# Nanobody variants against thymidylate kinase

Our target is thymidylate kinase from Acidaminococcus: MKKGLFITLEGPDGSGKTTQAKRLKAYLETKGREVVLTREPGGTGLAETLRSLALSPEITMSKRVESLLHVAARADHVDKVIRPALEAGKVVICDRFSDSTLIYQGILGGMDLDELERLSLFGSKGLSPDVTFLIDGNPRVLLSRREARGVTDKFEAQGLLFQEKIRQGYLTLLDRYPERMILIDGEGTPDSVTDALIKKVEKFL

Our starting nanobody, numbered sequentially along its chain, is: QLQLVESGGGLVQAGGSMRLSCAASRNLDGFEVGWHRQAPGKQRELVAKIYGKIIEYADSVKGRFTISRDNTKNTVYLQMNSLKVEDTAVYYCAAYHPLWEYEYWGQGTQVTVSS

In silico complex, binder last:
């Protein structure tokens, strides 16, 4: 049985993470690996319950409490889905993980990165990705891809300033985690992005 | 369910001013909050958005419109000055929670700028 491999995908909305996660899963399956494809927030019934609680209009909570609830959702997702799959020798591909918390709650939201990192590690019981692929690109290019998703994505897609700040936040995380985080050029064709992902992931197989 | 209720819209002459308010049924701390508008026959577009200390305006309104919020009143404001006929649209308040990936929209308020 091969050792489990924990892969995360990160990047701005419109970067193609969902498509690339599916393509990477298919590739790894041709290599004889069992693959679990999952995402955050969510992944379990308890995680969905915690999401509903955090979004309830009748409940007031601080950013700190919200972060704790999000970490609790992550802990359940790790305990029930991610870690069991890894212990069974499977590959786990997770669309967004702890790095997204550092971006939104930390760099954009003003919470301390060291505290968020410690909180996330406590929640995951020390589990970190073996590799994180940061799918990067010019916000203008990435936003043009989001226009096909309809009105729900339009609120996020029209914020070029916000998307540039998110991108710069991820590039800062690349400097913070150079051993784990690998930059992928997301501006090319979907096939070219897939080829780059495949080339980089082969080192971990 | 979170409710967003816009008010303050109506008819105004070109060059005039108007202030829109968006009352939320809960605290919006942790949300990206903003105003979008939709003119007849056009797609909805961002007008202004605020998250923490970060504020973004559409180029077409920069220098004329100001977004602000009062978290103690769960209210977001859009001050619109130097109004033009092309500002005529339905204005929607929107809130998005980036951590939990959920968004809410108000039902909109009509702003009509007459020449």
């Amino acid at each position: 049985m091969k050792k489990g491999l924990f892969i995360t995908l990160e990047g701005p909305d419109g970067s193609g993470k969902t498509t690339q996660a599916k393509r990477l899963k298919a590739y790894l399956e041709t290599k004889g690996r069992e693959v679990v494809l999952t995402r955050e927030p969510g992944g379990t019934g308890l995680a969905e319950t915690l999401r509903s609680l955090a979004l309830s209009p009748e409940i007031t909570m601080s950013k700190r409490v919200e972060s704790l609830l999000h970490v609790a959702a992550r802990a359940d997702h790790v305990d029930k889905v991610i870690r069991p799959a890894l212990e069974a020798g499977k590959v786990v591909i997770c669309d967004r993980f702890s790095d997204s918390t550092l971006i939104y709650q930390g760099i954009l939201g003003g919470m301390d990165l060291d505290e968020l990192e410690r909180l996330s590690l406590f929640g995951s019981k020390g589990l970190s990705p073996d590799v994180t692929f940061l799918i990067d690109g010019n916000p203008r290019v990435l936003l043009s891809r989001r226009e096909a998703r309809g009105v729900t994505d339009k609120f996020e897609a029209q914020g070029l300033l916000f998307q540039e700040k998110i991108r710069q936040g991820y590039l800062t995380l690349l400097d913070r985690y150079p051993e784990r985080m690998i930059l992928i050029d997301g501006e090319g064709t979907p096939d070219s992005v897939t080829d780059a992902l495949i080339k980089k992931v082969e080192k971990f197989l | 369910q979170l409710q967003l209720v816009e008010s303050g819209g109506g008819l105004v002459q070109a060059g005039g001013s108007m202030r829109l308010s968006c009352a939320a049924s809960r605290n919006l701390d942790g949300f990206e909050v903003g105003w979008h508008r939709q003119a007849p026959g056009k797609q909805r577009e961002l007008v202004a958005k605020i998250y923490g200390k970060i504020i973004e305006y559409a180029d077409s309104v920069k220098g004329r419109f100001t977004i602000s919020r009062d978290n103690t009143k769960n209210t977001v404001y859009l001050q619109m000055n130097s109004l033009k006929v092309e500002d005529t649209a339905v204005y929607y308040c929107a809130a998005y929670h980036p951590l939990w990936e959920y968004e809410y929209w108000g039902q909109g308020t009509q702003v009509t700028v007459s020449s």

Every structure and shift in binding here is computed by a model, not measured.

## 1. Glu101Leu and Tyr102Ala

We begin in the binder's CDR3, where Glu101 forms salt bridges with target Arg39 and Arg96, and Tyr102 rests on target Leu55. The prediction flags a large affinity gain, so this candidate becomes the parent, our best so far.

Leu101 lies against target Pro41 and Arg96, keeping its backbone hydrogen bond to Arg51, while Ala102 still reaches Leu55. Perhaps burying glutamate costs more than its salt bridges repay, but we cannot credit either change alone.

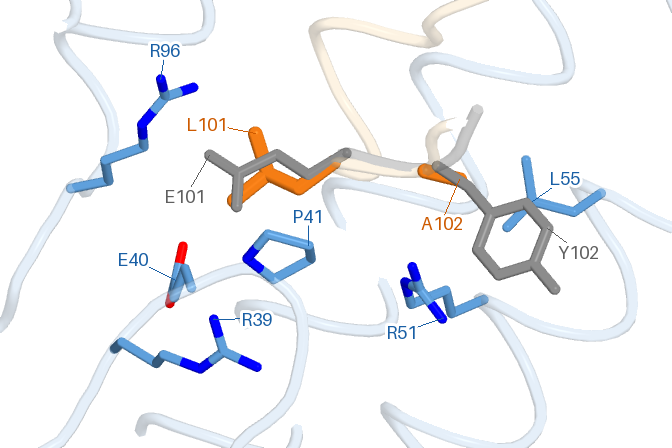
Glu101Leu and Tyr102Ala, with old side chains gray, new ones orange, and target residues including Arg39, Pro41, Leu55 and Arg96 blue. Here and below, any dashes link polar atoms that lie close in one sampled model; some don't hold up in repeat predictions, and the text doesn't count them.

## 2. Leu99Arg and Leu101Arg

Binder Leu99 touches target Glu66, His70 and Gln105, and Leu101 touches Pro41 and Arg96. With both turned to arginine, we get a looser predicted binder than the parent.

Arg99 hydrogen-bonds to target Gln105. Arg101 pairs with target Asp95 but also approaches Lys17, Arg39 and Arg96, so charge repulsion may outweigh the new bonds.

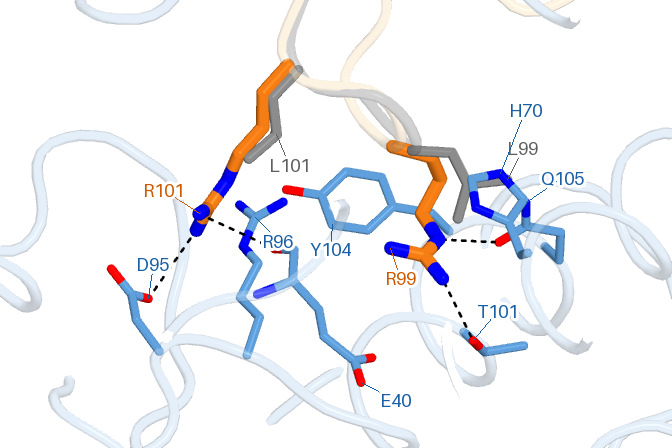
Leu99Arg and Leu101Arg with target His70, Asp95, Arg96 and Gln105.

## 3. Tyr96His and Leu99Tyr

Binder Tyr96 sits on target Phe155 and hydrogen-bonds to Glu156, while Leu99 meets Glu66, His70 and Gln105. For binding, these changes are predicted to be harmful.

His96 keeps the same partners. Tyr99 touches target Pro41 and His70 but leaves Glu66 and Gln105, suggesting that a ring fits less well than leucine.

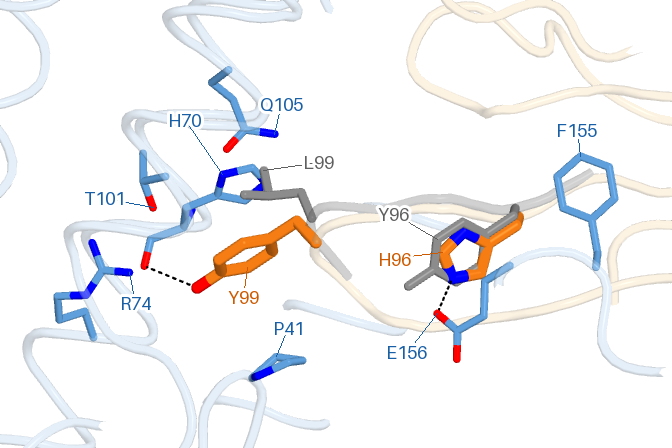
Tyr96His and Leu99Tyr beside target Pro41, His70, Phe155 and Glu156.

## 4. Leu99Asn and Tyr104Val

We change that same leucine along with the binder's Tyr104, which only grazes target Leu55. The computed affinity reading is sharply down.

Asn99 hydrogen-bonds to target Gln105, and Val104 makes no lasting contact. One hydrogen bond may be poor compensation for leucine's nonpolar surface, although the valine could also unsettle CDR3.

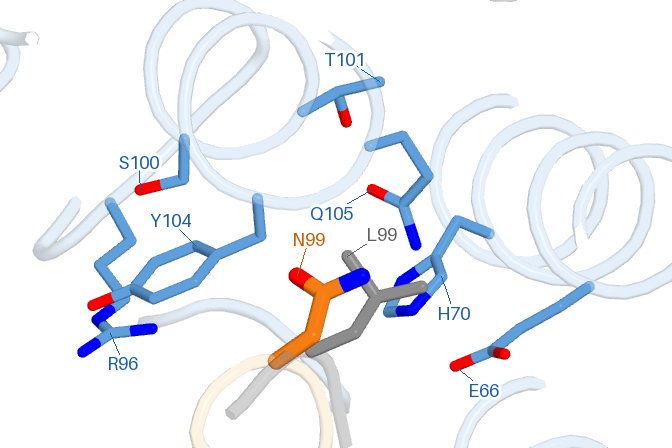
Leu99Asn among target Glu66, His70, Tyr104 and Gln105.

## 5. Arg26Tyr and Glu32Asp

Now to CDR1. Arg26 hydrogen-bonds to the target backbone at Ala54 and Leu55 and leans on Pro57, while Glu32 touches target Phe155 and Phe162. This variant's predicted affinity decreases greatly.

The model cannot place it reliably, so we have no new contacts to read. Losing arginine's backbone bonds is one possible cause.

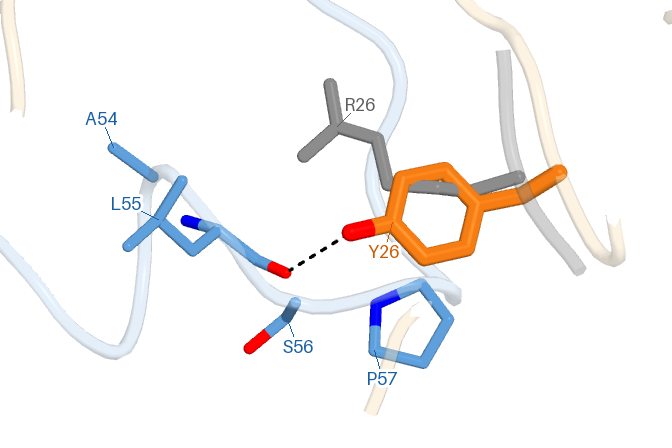
Arg26Tyr with target Ala54, Leu55, Ser56 and Pro57.

## 6. Tyr51Glu and Pro98Leu

In CDR2, Tyr51 hydrogen-bonds to the backbone of target Tyr104 and covers Leu108 and Phe162. Binder Pro98 touches that same Tyr104. The modelled binding verdict is much worse.

Leu98 reaches target Tyr104 and Phe162, but Glu51 finds no stable partner. A carboxylate probably suits this hydrophobic patch poorly, and removing proline may loosen CDR3.

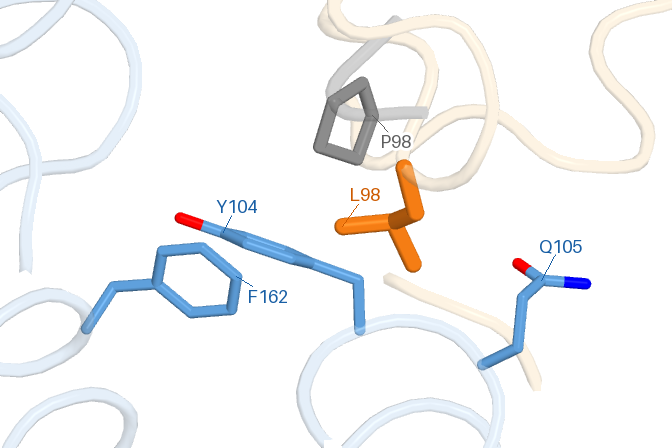
Pro98Leu near target Tyr104, Gln105 and Phe162.

## 7. Arg26Phe and Glu56Val

Binder Arg26 holds the target backbone at Ala54 and Leu55, and Glu56, in CDR2, holds it at Leu160, Leu161 and Phe162. The prediction flags a large affinity loss.

No trustworthy arrangement emerges. Neither new side chain can hydrogen-bond, so we may be releasing two anchors together.

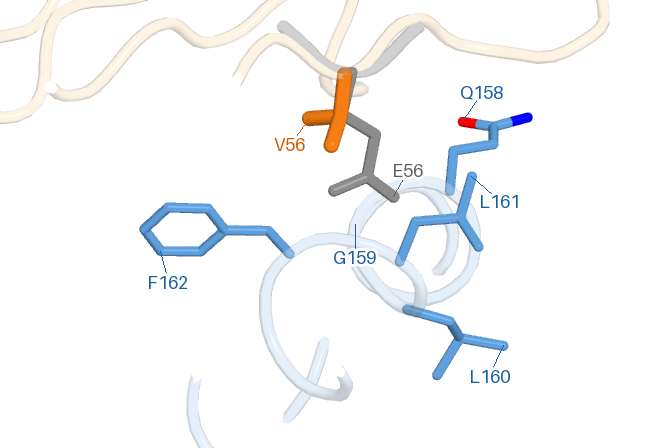
Glu56Val alongside target Gln158 through Phe162.

## 8. Tyr51Phe and Leu99Thr

Here we remove the Tyr51 hydroxyl, which bonds to target Tyr104, and shorten Leu99 beside target Glu66, His70 and Gln105. The result is expected to bind far more loosely than the parent.

Phe51 still covers target Leu108 and Phe162 without the backbone bond, and Thr99 hydrogen-bonds to Gln105. The missing hydroxyl, the lost leucine bulk, or both could be responsible.

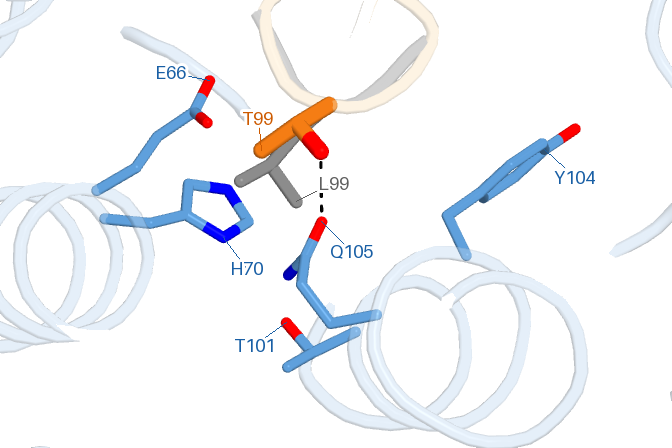
Leu99Thr with target Glu66, His70 and Gln105.

## 9. Lys49Thr and Ala102Gln

Lys49, in CDR2, bonds to the target backbone at Phe155 and Gln158 and lies along Phe155 and Phe162. Binder Ala102 touches target Leu55. For predicted binding, the pair is beneficial, and it becomes our parent.

Thr49 only brushes target Ala157 and Gly159, whereas Gln102 keeps Leu55 and adds a hydrogen bond to Arg51. That bond, and a new one from binder Glu32 to target Gly159, may outweigh lysine's lost contacts.

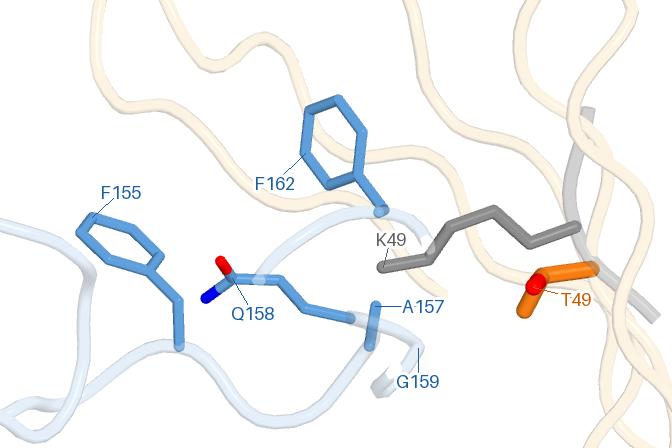
Lys49Thr beside target Phe155, Ala157, Gln158 and Gly159.

## 10. Thr49Lys and Gly52Asn

Next we restore lysine in place of the lightly engaged Thr49 and change CDR2's Gly52, which has no regular target partner. Computed affinity reads up, and we carry both changes forward.

Lys49 regains its earlier contacts, and Asn52 hydrogen-bonds to the target backbone at Leu108 and Gly109. With binder Gln102 retained, the gain plausibly comes from having all these bonds together.

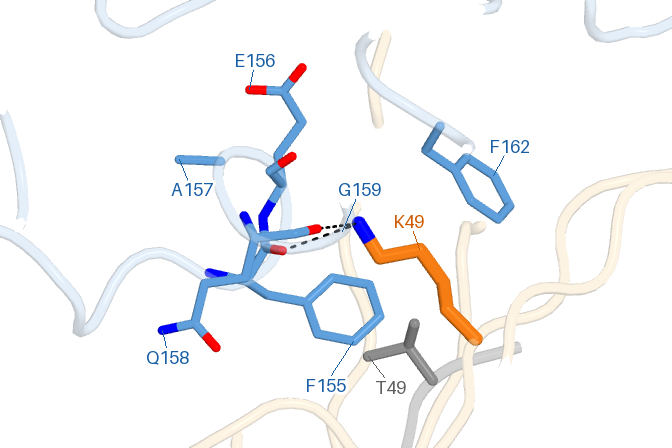
Thr49Lys with target Phe155, Gln158 and Phe162.

## 11. Gly30Arg and Tyr51Gln

Gly30, in CDR1, scarcely reaches target Lys63 and Glu66, while Tyr51 now lies against target Tyr104, Leu108, Gly109 and Phe162. The variant's predicted affinity decreases.

Arg30 gains a salt bridge to target Glu66 and a bond to Met61's backbone, but binder Arg26 loses its own bridge to Glu66. Gln51 retains only target Phe162. We seem to trade one salt bridge for another while giving up a well-seated ring.

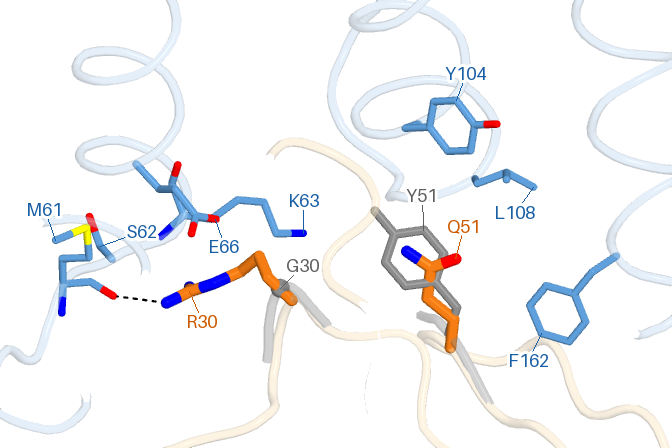
Gly30Arg and Tyr51Gln with target Met61, Glu66, Tyr104 and Phe162.

## 12. Asp29Glu and Glu56Asp

Both changes preserve charge. Binder Asp29 skims target Lys63, and Glu56 bonds to the target backbone from Leu160 to Phe162. Our computed verdict is that binding worsens.

Glu29 remains peripheral, while Asp56 holds target Leu160 and Leu161 but loses Phe162. Aspartate, one carbon shorter, probably lacks the reach.

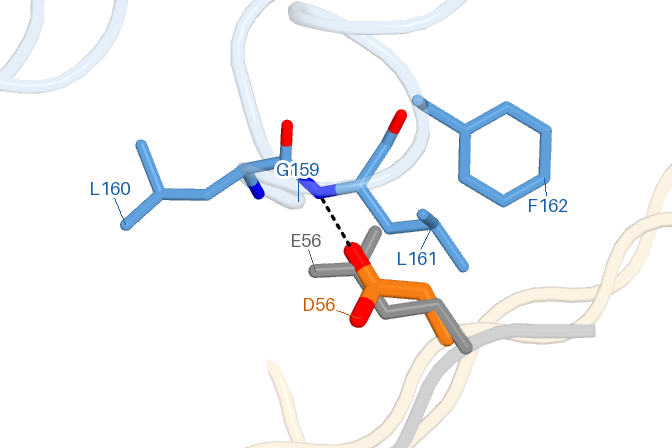
Glu56Asp beside target Gly159 through Phe162.

## 13. Glu56Trp and Pro98Trp

Tryptophans now replace Glu56, on that same backbone stretch, and Pro98, against target Tyr104. The model flags a steep affinity loss.

It finds no dependable placement, so contacts cannot explain this. The bulky rings may simply not fit.

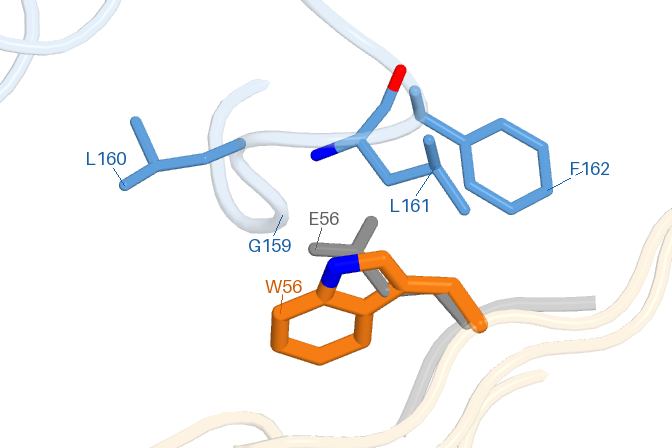
Glu56Trp, laid onto the parent's pose, with target Gly159 through Phe162.

## 14. Tyr96Ile and Leu101Val

Binder Tyr96 contacts target Phe155 and Glu156, and Leu101 contacts Pro41 and Arg96. Making both smaller gives a weaker predicted binder than the parent.

Ile96 loses target Glu156, and Val101 loses target Arg96. Both positions appear to benefit from reach.

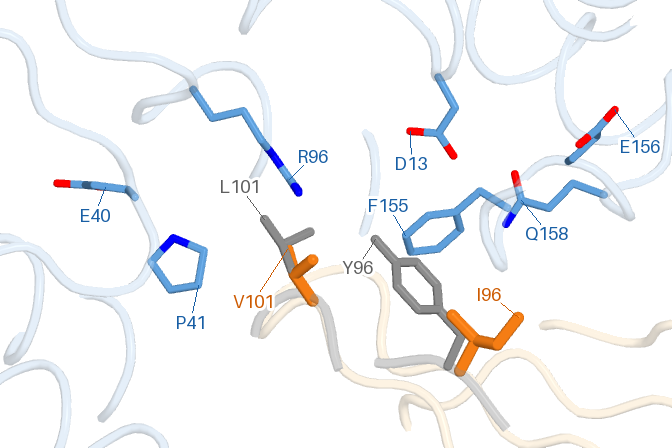
Tyr96Ile and Leu101Val among target Pro41, Arg96, Phe155 and Glu156.

## 15. Ile54Phe and Trp100Lys

Ile54, in CDR2, touches target Leu108, Phe162 and Lys165. Trp100, in CDR3, nestles among target Pro41, Arg51, Ala54, Leu55, Leu69, His70 and Ala73. For binding, the changes are predicted to be very harmful.

The complex is too uncertain to give new contacts. Putting a charge in tryptophan's largely nonpolar pocket is a likely cause, though Phe54 may contribute.

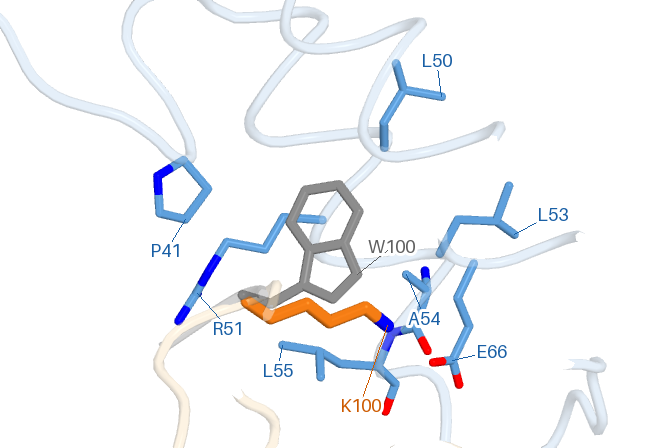
Trp100Lys, laid onto the parent's pose, with target Pro41, Arg51, Ala54 and Leu55.

## What the predictions favor

Candidate 10 is our best overall, with far stronger predicted binding than the start. It carries Gly52Asn, Glu101Leu and Tyr102Gln: QLQLVESGGGLVQAGGSMRLSCAASRNLDGFEVGWHRQAPGKQRELVAKIYNKIIEYADSVKGRFTISRDNTKNTVYLQMNSLKVEDTAVYYCAAYHPLWLQEYWGQGTQVTVSS

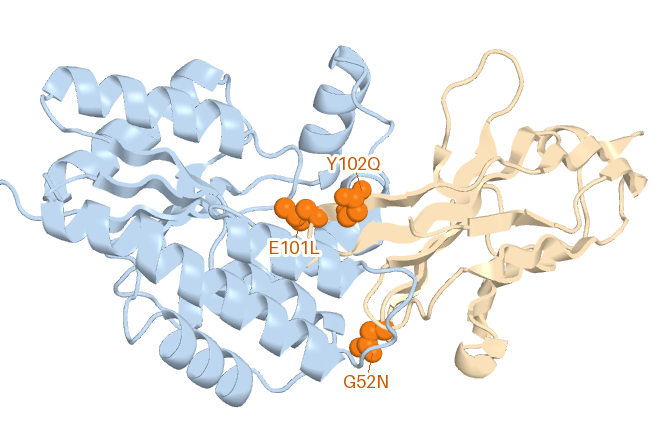
The final complex, with the target pale blue, the binder pale orange, and side chains differing from the start as orange spheres.

So what does this target want? Our changes come in pairs, so each preference is an inference. In the binder's CDR3, the predictions favor a hydrophobic core: Trp100 in its pocket, leucines at 99 and 101, compact Pro98 and aromatic Tyr96. Beside them, Gln102 offers a hydrogen bond to target Arg51.

Elsewhere, they favor side chains that bond to the target's backbone: Arg26, Asn52, a full-length glutamate at 56, and Tyr51 with both ring and hydroxyl. Lys49 does this too, although it seems less essential.

They disfavor positive charge at binder positions 100 and 101, polar or bulky replacements at 99, smaller side chains at 96 and 101, and bulk at 98. They also warn against giving up the backbone bonds made by binder Arg26, Tyr51 and Glu56.